# Minibinder mutations against a methylated-DNA--[protein]-cysteine S-methyltransferase

The target is methylated-DNA--[protein]-cysteine S-methyltransferase from a Syntrophomonadaceae bacterium.

Target sequence: MKVWYVFDTAKGRAACLMEDDILHRFLLPQTHLDIGQLESEAPSQRIQILDREDDSLPLANKIRAYYKGSIINNWEVKLDISALPPFYRRSLEYVFTIPYGSTLTYGEVARAIGNPRAARAVGQANRNNPIPLVIPCHRVVGRNSLGGFSGPGGLQLKLEMINMEKDRIKHYQQNYLN

Starting binder sequence: MASNLLESEPFQIVMKVAGKIQNEILEKGKLTKKDIKKYKKIFRKEIKKYDFSKEDIEYLEKILDNQLDFYWEVLN

Folding the sequences together gives this model.
């Protein structure tokens, strides 16, 4: 049974499509999330709105914490991207490994997965990422630009996520107890 | 294909160990080469508890390598 969980974050209303403990889709926060938008994104048997005290989806609490500036090093959720073409899966699996506060270029990802001329295809894989944030496609950038981003707010949202993550890590760089 | 790996319970358990390692690095605010050897040993020990393929073992080790390389650059 697939369920859309809908919940508020500091950056707007987000949604997770879950089947048992497996995450299939994530909709990045937006000001007004329409129920019709959820059904057009993917069918589900139920839509559940989570109040902030509702712990039935622990992932939602981690996502809320991320948007408040917490460093999330493990989402602790199973992911299903098996519906994607094999190249997209390989690319997104490598993107999954990019740490909080780090970025790689499209070319660097392409080289890492054994296909050094495939930077544009890495970009296409990112545009088709069904689980943004948890698979951190926002951490993949162009050599001379941010590249693209399909989330609400587009490139501005991508820049805000990158800058927030880098700013949080800078706190640890300035720690004299290093 | 490694797509089934992201759904597996053994993968989730091993990735919790990687998450704990990252949190410890951030709490200490330092990372030494001795620490890196220790963390890789801890992680490999956890991987060996399960029947991962050779390809999946290489992928898991790459995840930790990337994380440790990043924290090395940030803290040193």
């Amino acid at each position: 049974m697939k369920v859309w969980y809908v919940f508020d974050t500091a950056k707007g209303r987000a949604a997770c499509l879950m089947e048992d403990d497996i995450l299939h889709r994530f909709l990045l926060p937006q000001t007004h999330l329409d129920i019709g938008q959820l059904e057009s994104e993917a069918p589900s048997q139920r839509i559940q709105i989570l109040d902030r005290e509702d712990d039935s989806l622990p992932l939602a609490n981690k996502i809320r914490a991320y948007y408040k500036g917490s460093i999330i090093n493990n989402w602790e959720v199973k992911l299903d991207i098996s519906a994607l073409p094999p190249f997209y899966r390989r690319s997104l699996e490598y993107v999954f490994t990019i740490p909080y506060g780090s970025t790689l270029t499209y070319g660097e990802v392409a080289r890492a997965i054994g296909n050094p001329r495939a930077a544009r295809a890495v970009g296409q894989a990112n545009r088709n990422n069904p689980i943004p944030l948890v698979i951190p496609c926002h951490r993949v950038v162009g050599r001379n630009s941010l590249g693209g981003f399909s989330g609400p707010g587009g490139l501005q949202l991508k820049l805000e996520m990158i800058n927030m993550e880098k700013d949080r890590i800078k706190h640890y760089q300035q720690n004299y107890l290093n | 294909m490694a797509s089934n790996l992201l759904e597996s319970e053994p993968f989730q358990i091993v990735m919790k160990v990687a998450g704990k390692i990252q949190n410890e690095i951030l709490e200490k605010g330092k990372l030494t080469k001795k620490d890196i050897k220790k963390y890789k040993k801890i992680f490999r020990k956890e991987i060996k508890k399960y029947d991962f393929s050779k390809e999946d073992i290489e992928y898991l080790e790459k995840i930790l390598d990337n994380q440790l390389d990043f924290y090395w650059e940030v803290l040193n």

All structures and binding effects described here are computed predictions, and none has been measured.

## Phe70 to Arg

Mutating Phe70 to Arg in the binder's third helix is predicted to diminish binding sharply. The phenylalanine rests against the target's Pro99, Gly101, Ser102 and Ile169, whereas with arginine no reliable bound arrangement emerges. A flexible, charged side chain probably cannot replace a flat ring on this uncharged patch. The starting design remains the reference, the best design so far.

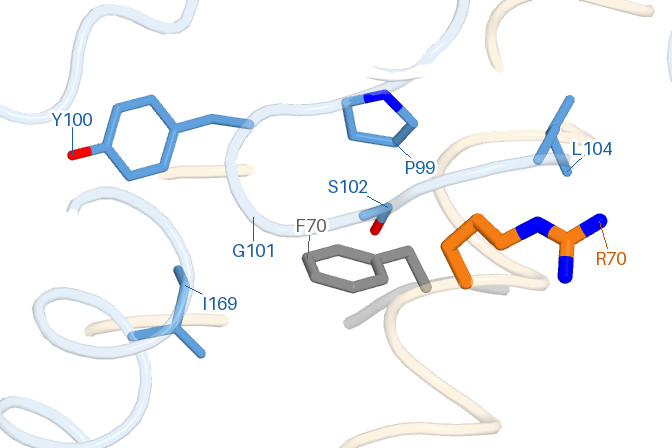
Phe70 to Arg near the target's Pro99, Gly101, Ser102 and Ile169, with the old side chain in gray, the new one in orange and target residues in blue. The close-ups each come from a single predicted structure, whose polar contacts are dashed; the text follows the consensus of the predictions, so the two can differ.

## Glu7 to Lys

With Glu7 to Lys, in the binder's N-terminal loop, predicted affinity is higher. The glutamate sits close to the target's Asp80, which shares its negative charge. Lysine forms a salt bridge with Asp80, touches the target's Ile22 and makes a backbone hydrogen bond with its Leu79. Turning repulsion into attraction likely explains the gain, and this candidate becomes the reference.

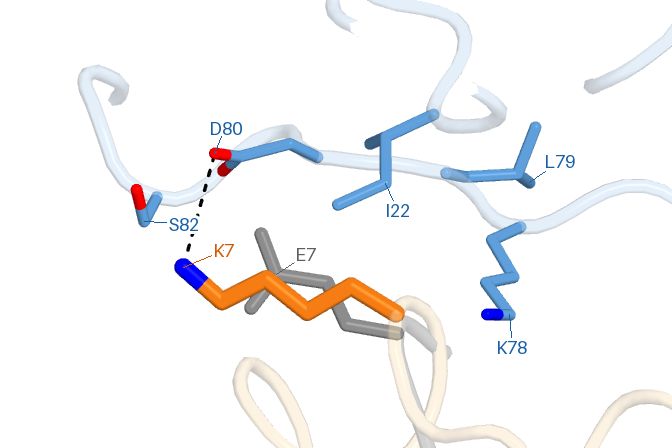
Glu7 to Lys, with the target's Ile22, Leu79 and Asp80.

## Gln12 to His

Gln12 to His, in the first helix, leaves predicted affinity about the same. Glutamine hydrogen-bonds to the backbone of the target's Glu76 and lies against its Lys78. Histidine keeps Lys78 and trades the hydrogen bond for contact with the target's Phe96. The binder also shifts, with gains and losses elsewhere that may cancel. The reference keeps Gln12.

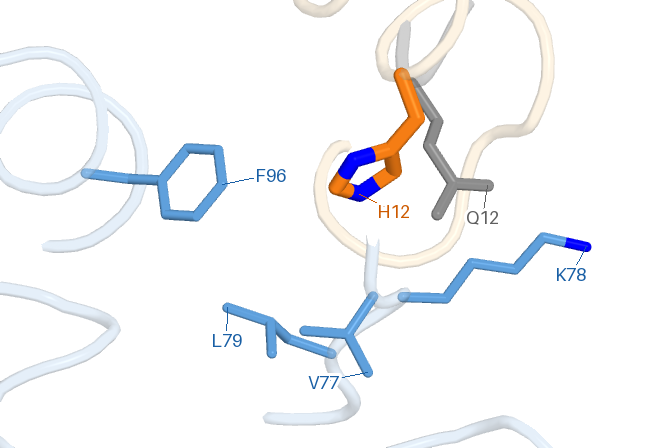
Gln12 to His near the target's Lys78 and Phe96, with the old binder overlaid on the new pose.

## Leu6 to Asp

The candidate carrying Leu6 to Asp underperforms badly in silico. This loop leucine packs against the target's Leu79, and their backbones share a hydrogen bond. With aspartate, the binder has no dependable modelled position. Losing a hydrophobic contact while bringing a negative charge near the target's Asp80 and Glu93 is a plausible cause. Leu6 stays.

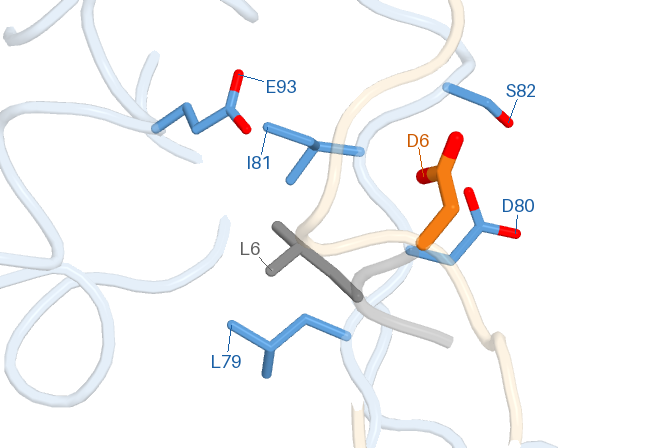
Leu6 to Asp, with the target's Leu79, Asp80, Ile81 and Glu93.

## Phe70 to Tyr

Predicted affinity is essentially unchanged by Phe70 to Tyr. The new ring covers the same target residues, Pro99, Gly101, Ser102 and Ile169, and adds a hydrogen bond to the Gly101 backbone. Taken with the arginine result, this suggests that the ring is what matters. The extra bond may only repay the cost of taking a hydroxyl out of water. Phe70 is retained.

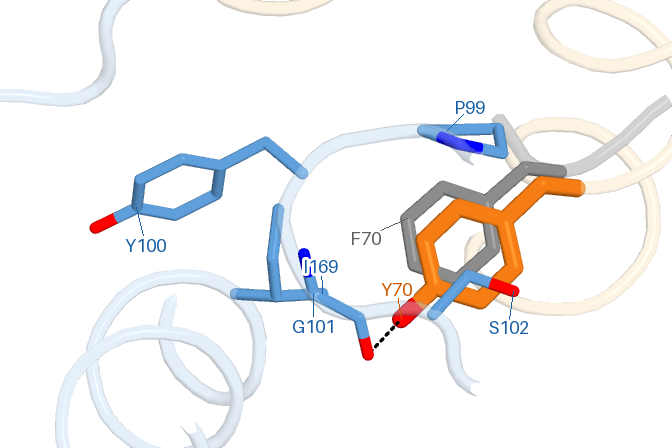
Phe70 to Tyr, with the target's Pro99, Gly101, Ser102 and Ile169.

## Tyr59 to Trp and Val74 to Leu

Together, Tyr59 to Trp and Val74 to Leu in the third helix are predicted to boost binding. Tyrosine hydrogen-bonds to the backbone of the target's Glu93 and contacts Glu93 and Thr97, while tryptophan gives up that bond and lies against Glu93 and Tyr94. Leucine keeps valine's contacts with the target's Ile169 and Gln173, perhaps filling the space better.

The binder shifts as well, its Asn4 reaching the target's Asp80 and its Leu5 reaching Glu93, while its Gln12 and Gln22 lose hydrogen bonds. Neither mutation can be credited alone, and both enter the reference.

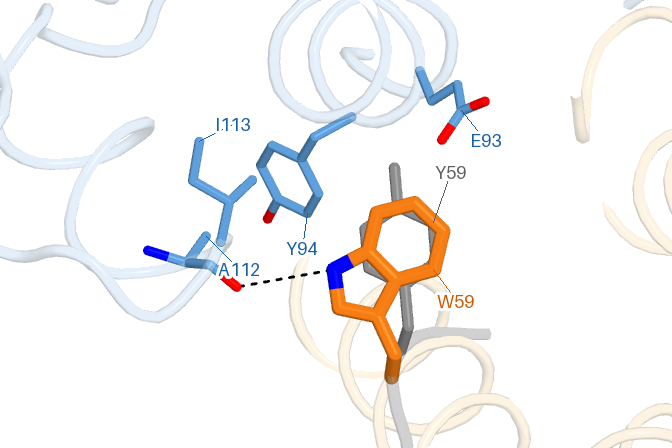
Tyr59 to Trp near the target's Glu93 and Tyr94, with the old binder overlaid on the new pose.

## Gln22 to Leu and Trp59 to Tyr

A candidate combining Gln22 to Leu with Trp59 to Tyr performs on a par with the reference in silico. In the first helix, leucine touches the target's Asn73 as glutamine does. Tyrosine recovers its earlier contacts with the target's Glu93 and Thr97, and the binder shifts, releasing those made by its Asn4 and Leu5. The tie hints that the binder's Leu74 contributes to the preceding gain, though the change at position 22 clouds the comparison. Neither mutation is kept.

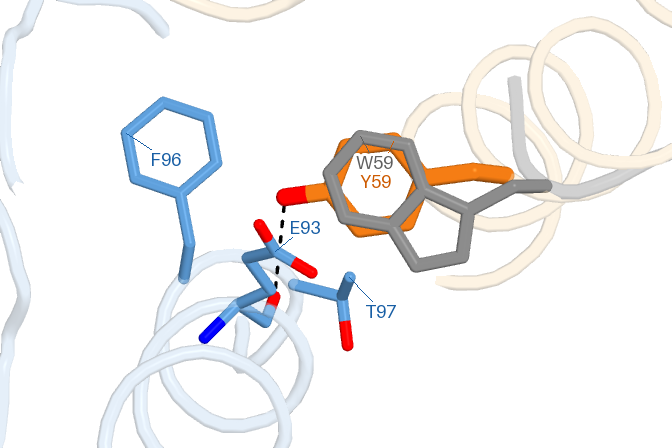
Trp59 to Tyr near the target's Glu93 and Thr97, with the old binder overlaid on the new pose.

## Gln22 to Ala

Predicted affinity is much lower with Gln22 to Ala. Alanine still touches the target's Asn73, so the local contacts do not explain the drop. Farther away, the binder's Leu5 loses the target's Glu93 and its Leu6 loses Ile135. Since leucine appears tolerated at position 22, side-chain bulk may help seat the binder. Gln22 remains.

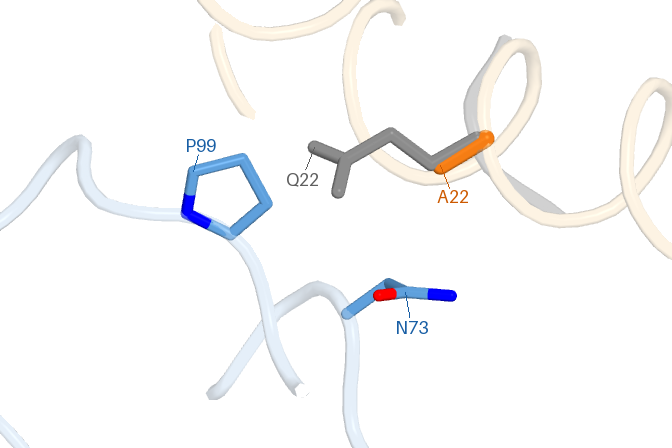
Gln22 to Ala, with the target's Asn73 and Pro99.

## Leu6 to Trp and Lys7 to Val

Pairing Leu6 to Trp with Lys7 to Val is predicted to diminish binding greatly. In the reference, Leu6 nestles among the target's Leu79, Ile81, Glu93, Phe96 and Ile135. Tryptophan misses Ile81 and Ile135, perhaps being too large to enter as deeply. Valine retains the target's Ile22 but cannot form a salt bridge with Asp80, and both positions lose their backbone hydrogen bonds to Leu79. Either mutation could be responsible, and both are dropped.

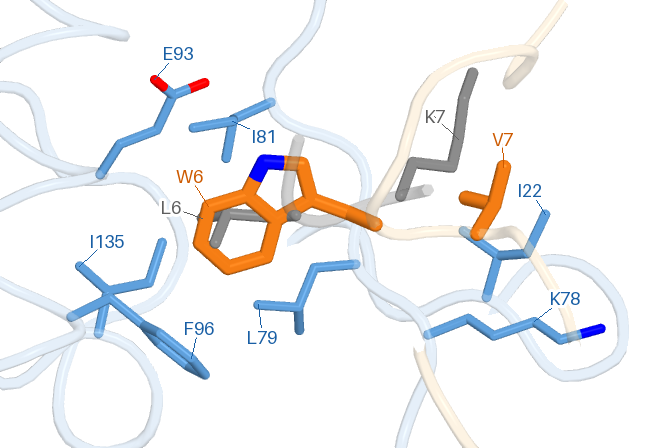
Leu6 to Trp and Lys7 to Val, with the target's Ile22, Leu79, Ile81, Phe96 and Ile135.

## Gln67 to Arg

Gln67 to Arg, in the third helix, underperforms the reference in silico. Both side chains hydrogen-bond to the backbone of the target's Thr97 and lie against its Pro99, so the immediate contacts offer no explanation. The binder's Asn4, Leu5 and Leu6 each lose an interaction, which could mean that the longer, charged residue disturbs the overall fit. Gln67 is kept.

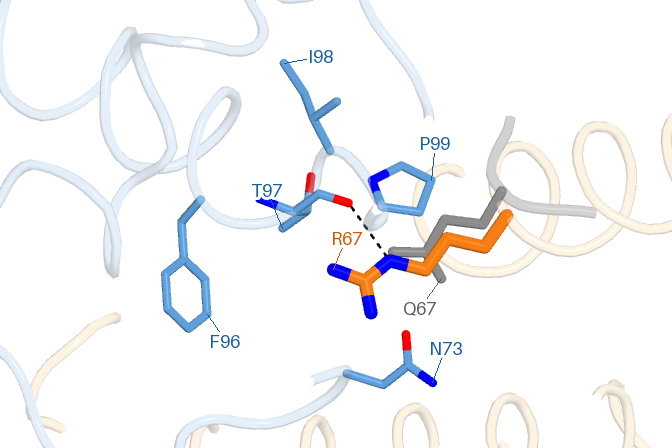
Gln67 to Arg, with the target's Phe96, Thr97 and Pro99.

## Lys28 to Ser

Changing Lys28 to Ser makes little difference to predicted binding. Either residue only grazes the target's Tyr176 from this spot in the first helix. Length and charge probably matter little so far out on the rim of the interface, and the reference is unchanged.

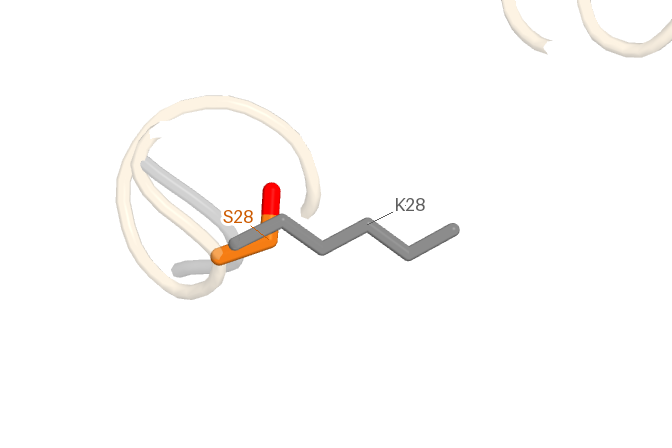
Lys28 to Ser, with no target residue near enough to be drawn.

## Trp59 to Phe

The Trp59 to Phe candidate outperforms the reference in silico. Phenylalanine keeps tryptophan's contacts with the target's Glu93 and Tyr94 and adds Arg90. Nearby, the binder's Asp56 forms a salt bridge with Arg90, and its Lys62 hydrogen-bonds to the backbone of the target's Ala112. The binder's Asn66 exchanges a hydrogen bond to Tyr94 for contact with the target's Leu104. The smaller ring may let the third helix settle more snugly. This candidate is the new reference.

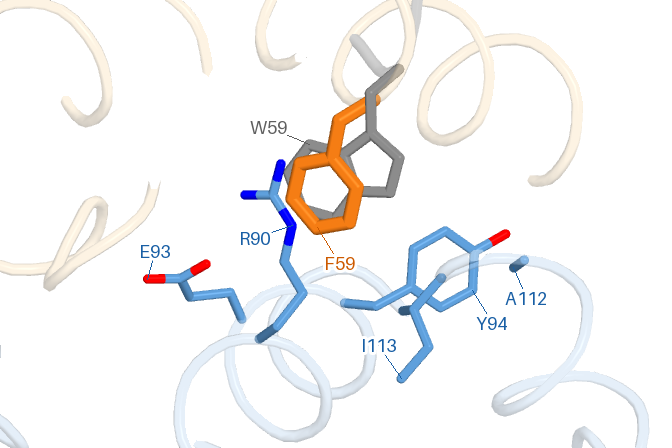
Trp59 to Phe, with the target's Arg90, Glu93, Tyr94 and Ala112.

## Lys7 to Ala

With Lys7 to Ala, predicted affinity is far lower. The backbone hydrogen bond to the target's Leu79 survives, but the salt bridge with Asp80 and the contact with the target's Ile22 disappear. This suggests that lysine does more than relieve the original glutamate's repulsion, contributing through its own charge and reach. Lys7 stays.

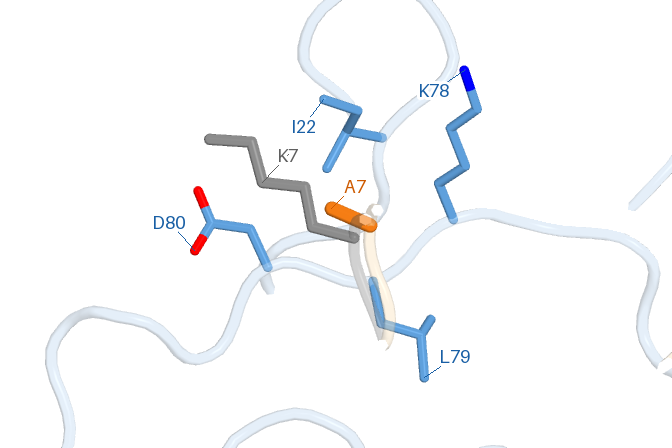
Lys7 to Ala, with the target's Ile22, Leu79 and Asp80.

## Leu74 to His

Leu74 to His is predicted to diminish binding substantially. Leucine packs against the target's Ile169 and Gln173, whereas histidine retains only the backbone hydrogen bond to Gln173. The binder's Tyr71 also loses the target's Pro99. Valine and leucine both make the packing contacts, so the site seems to prefer an aliphatic side chain to a polar ring. Leucine is retained.

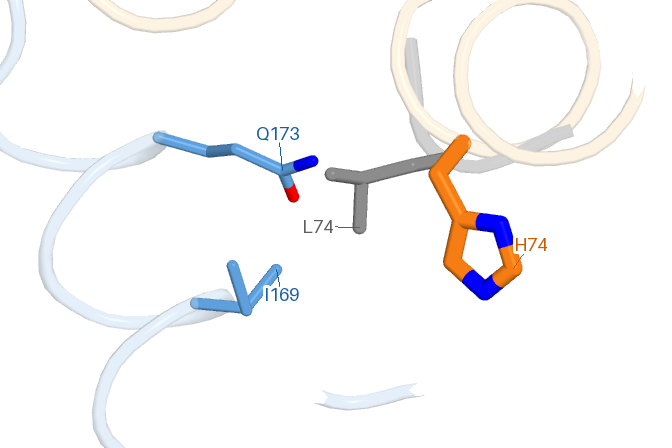
Leu74 to His, with the target's Ile169 and Gln173.

## Leu5 to Val and Met15 to Arg

Leu5 to Val, in the loop, combined with Met15 to Arg, in the first helix, underperforms by a wide margin in silico. Leucine lies against the target's Glu93 and hydrogen-bonds to it through its own backbone, while valine makes no lasting contact. Methionine only brushes the target's Asn74, Phe96 and Thr97, whereas arginine meets Phe96 and bonds to the Asn73 backbone.

The binder's Leu6 and Lys7 also lose interactions. A loosened loop may outweigh arginine's new contacts, but the two effects cannot be separated. Neither mutation is carried forward.

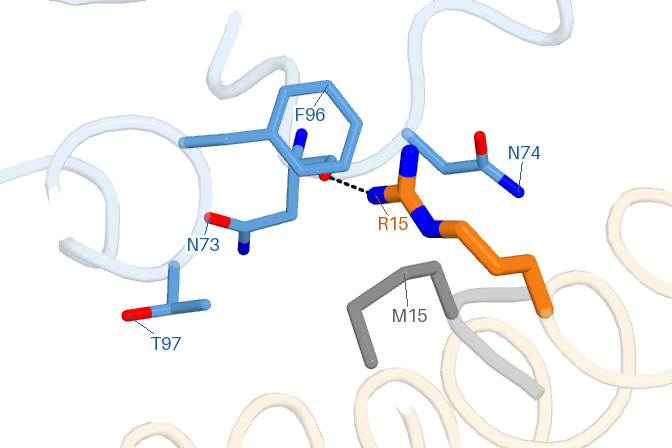
Met15 to Arg, with the target's Asn73, Asn74, Phe96 and Thr97.

## Phe11 to Leu

Predicted affinity is markedly lower for Phe11 to Leu. From the first helix, phenylalanine packs against the target's Phe96, but leucine finds no stable partner. The binder's Leu5, Leu6 and Lys62 lose contacts too. Hydrophobicity alone appears insufficient here, and the ring's reach and flat face may be needed. Phe11 remains.

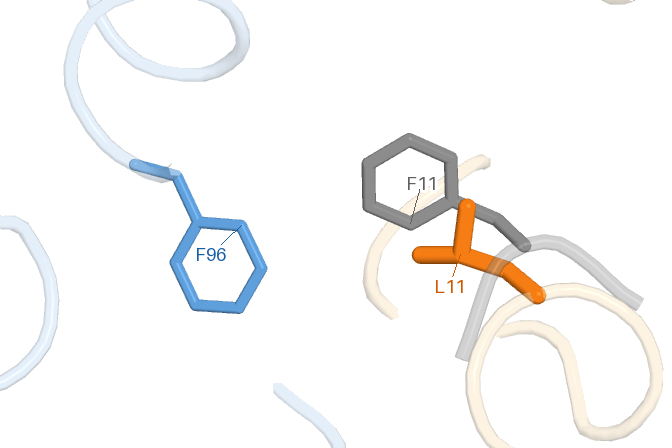
Phe11 to Leu, with the target's Phe96.

## Gly19 to Glu

Gly19 to Glu, also in the first helix, is predicted to diminish binding. Glycine scarcely meets the target's Asn73 and Asn74. Glutamate touches and hydrogen-bonds to Asn74, but brings its charge close to the target's Glu76, and the binder's Asn23 loses its hydrogen bond to Asn73. Repulsion or crowding probably costs more than the new bond provides. The reference keeps glycine.

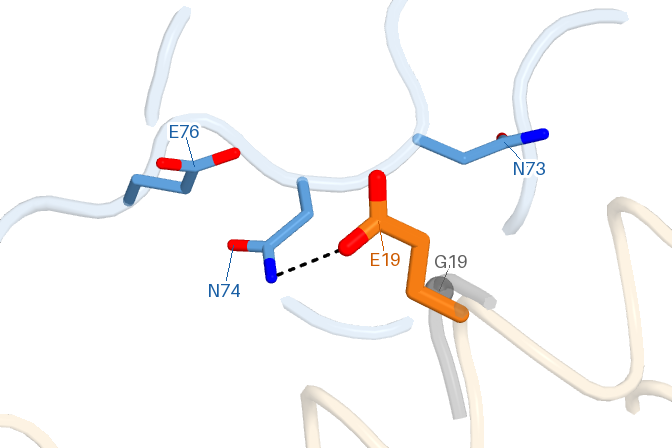
Gly19 to Glu, with the target's Asn73, Asn74 and Glu76.

## Leu26 to Met

Leu26 to Met neither helps nor hurts appreciably in silico. This first-helix leucine contacts the target's Ile71, Ile169 and Tyr172, and methionine keeps Ile71 and Tyr172. The patch seems to accept either medium-sized hydrophobic side chain, and Leu26 stays.

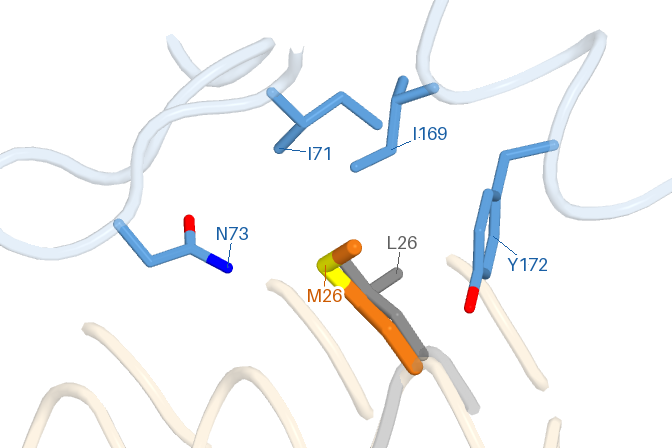
Leu26 to Met, with the target's Ile71, Ile169 and Tyr172.

## The resulting design

The best design is the Trp59 to Phe candidate, which differs from the start by Glu7 to Lys, Tyr59 to Phe and Val74 to Leu. Its predicted affinity is much higher than the starting design's, and its interface is modelled with confidence.

Final binder sequence: MASNLLKSEPFQIVMKVAGKIQNEILEKGKLTKKDIKKYKKIFRKEIKKYDFSKEDIEFLEKILDNQLDFYWELLN

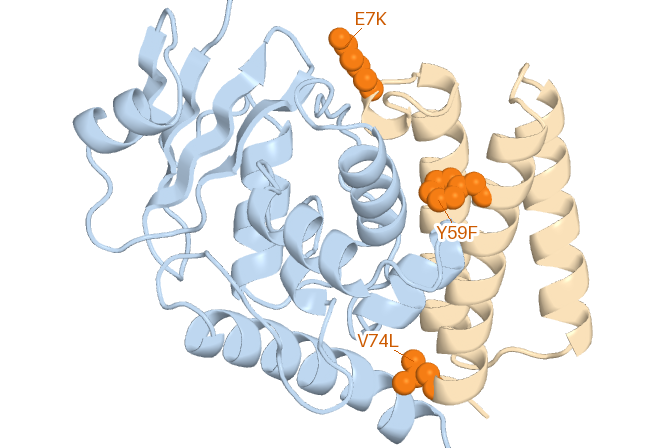
The whole final complex, with the target in pale blue, the binder in pale orange and the side chains that differ from the start as orange spheres.

## What this target wants from a binder

In the binder's N-terminal loop, the predictions favor leucine at position 6, among the target's Leu79, Ile81, Phe96 and Ile135. They also favor lysine at position 7, opposite Asp80, with both residues bonding to the Leu79 backbone.

In the first helix, they favor an aromatic ring at position 11 against the target's Phe96, something larger than alanine at 22 beside Asn73, and leucine or methionine at 26 against Ile71 and Tyr172. Positions 12 and 28 tolerate the substitutions tried.

In the third helix, they favor phenylalanine over tryptophan at position 59, beside the target's Arg90, Glu93 and Tyr94. Position 70 suits phenylalanine or tyrosine over Pro99, Gly101 and Ser102, and position 74 suits an aliphatic residue such as leucine against Ile169 and Gln173.

The predictions argue against charge at binder positions 6 and 70, arginine at 67, histidine at 74, acidic residues facing the target's Asp80 or Glu76, and trimming the side chains at 7, 11 or 22. An added hydrogen bond does not by itself ensure higher predicted affinity, and the favored designs combine matched charges with well-fitted hydrophobic contacts.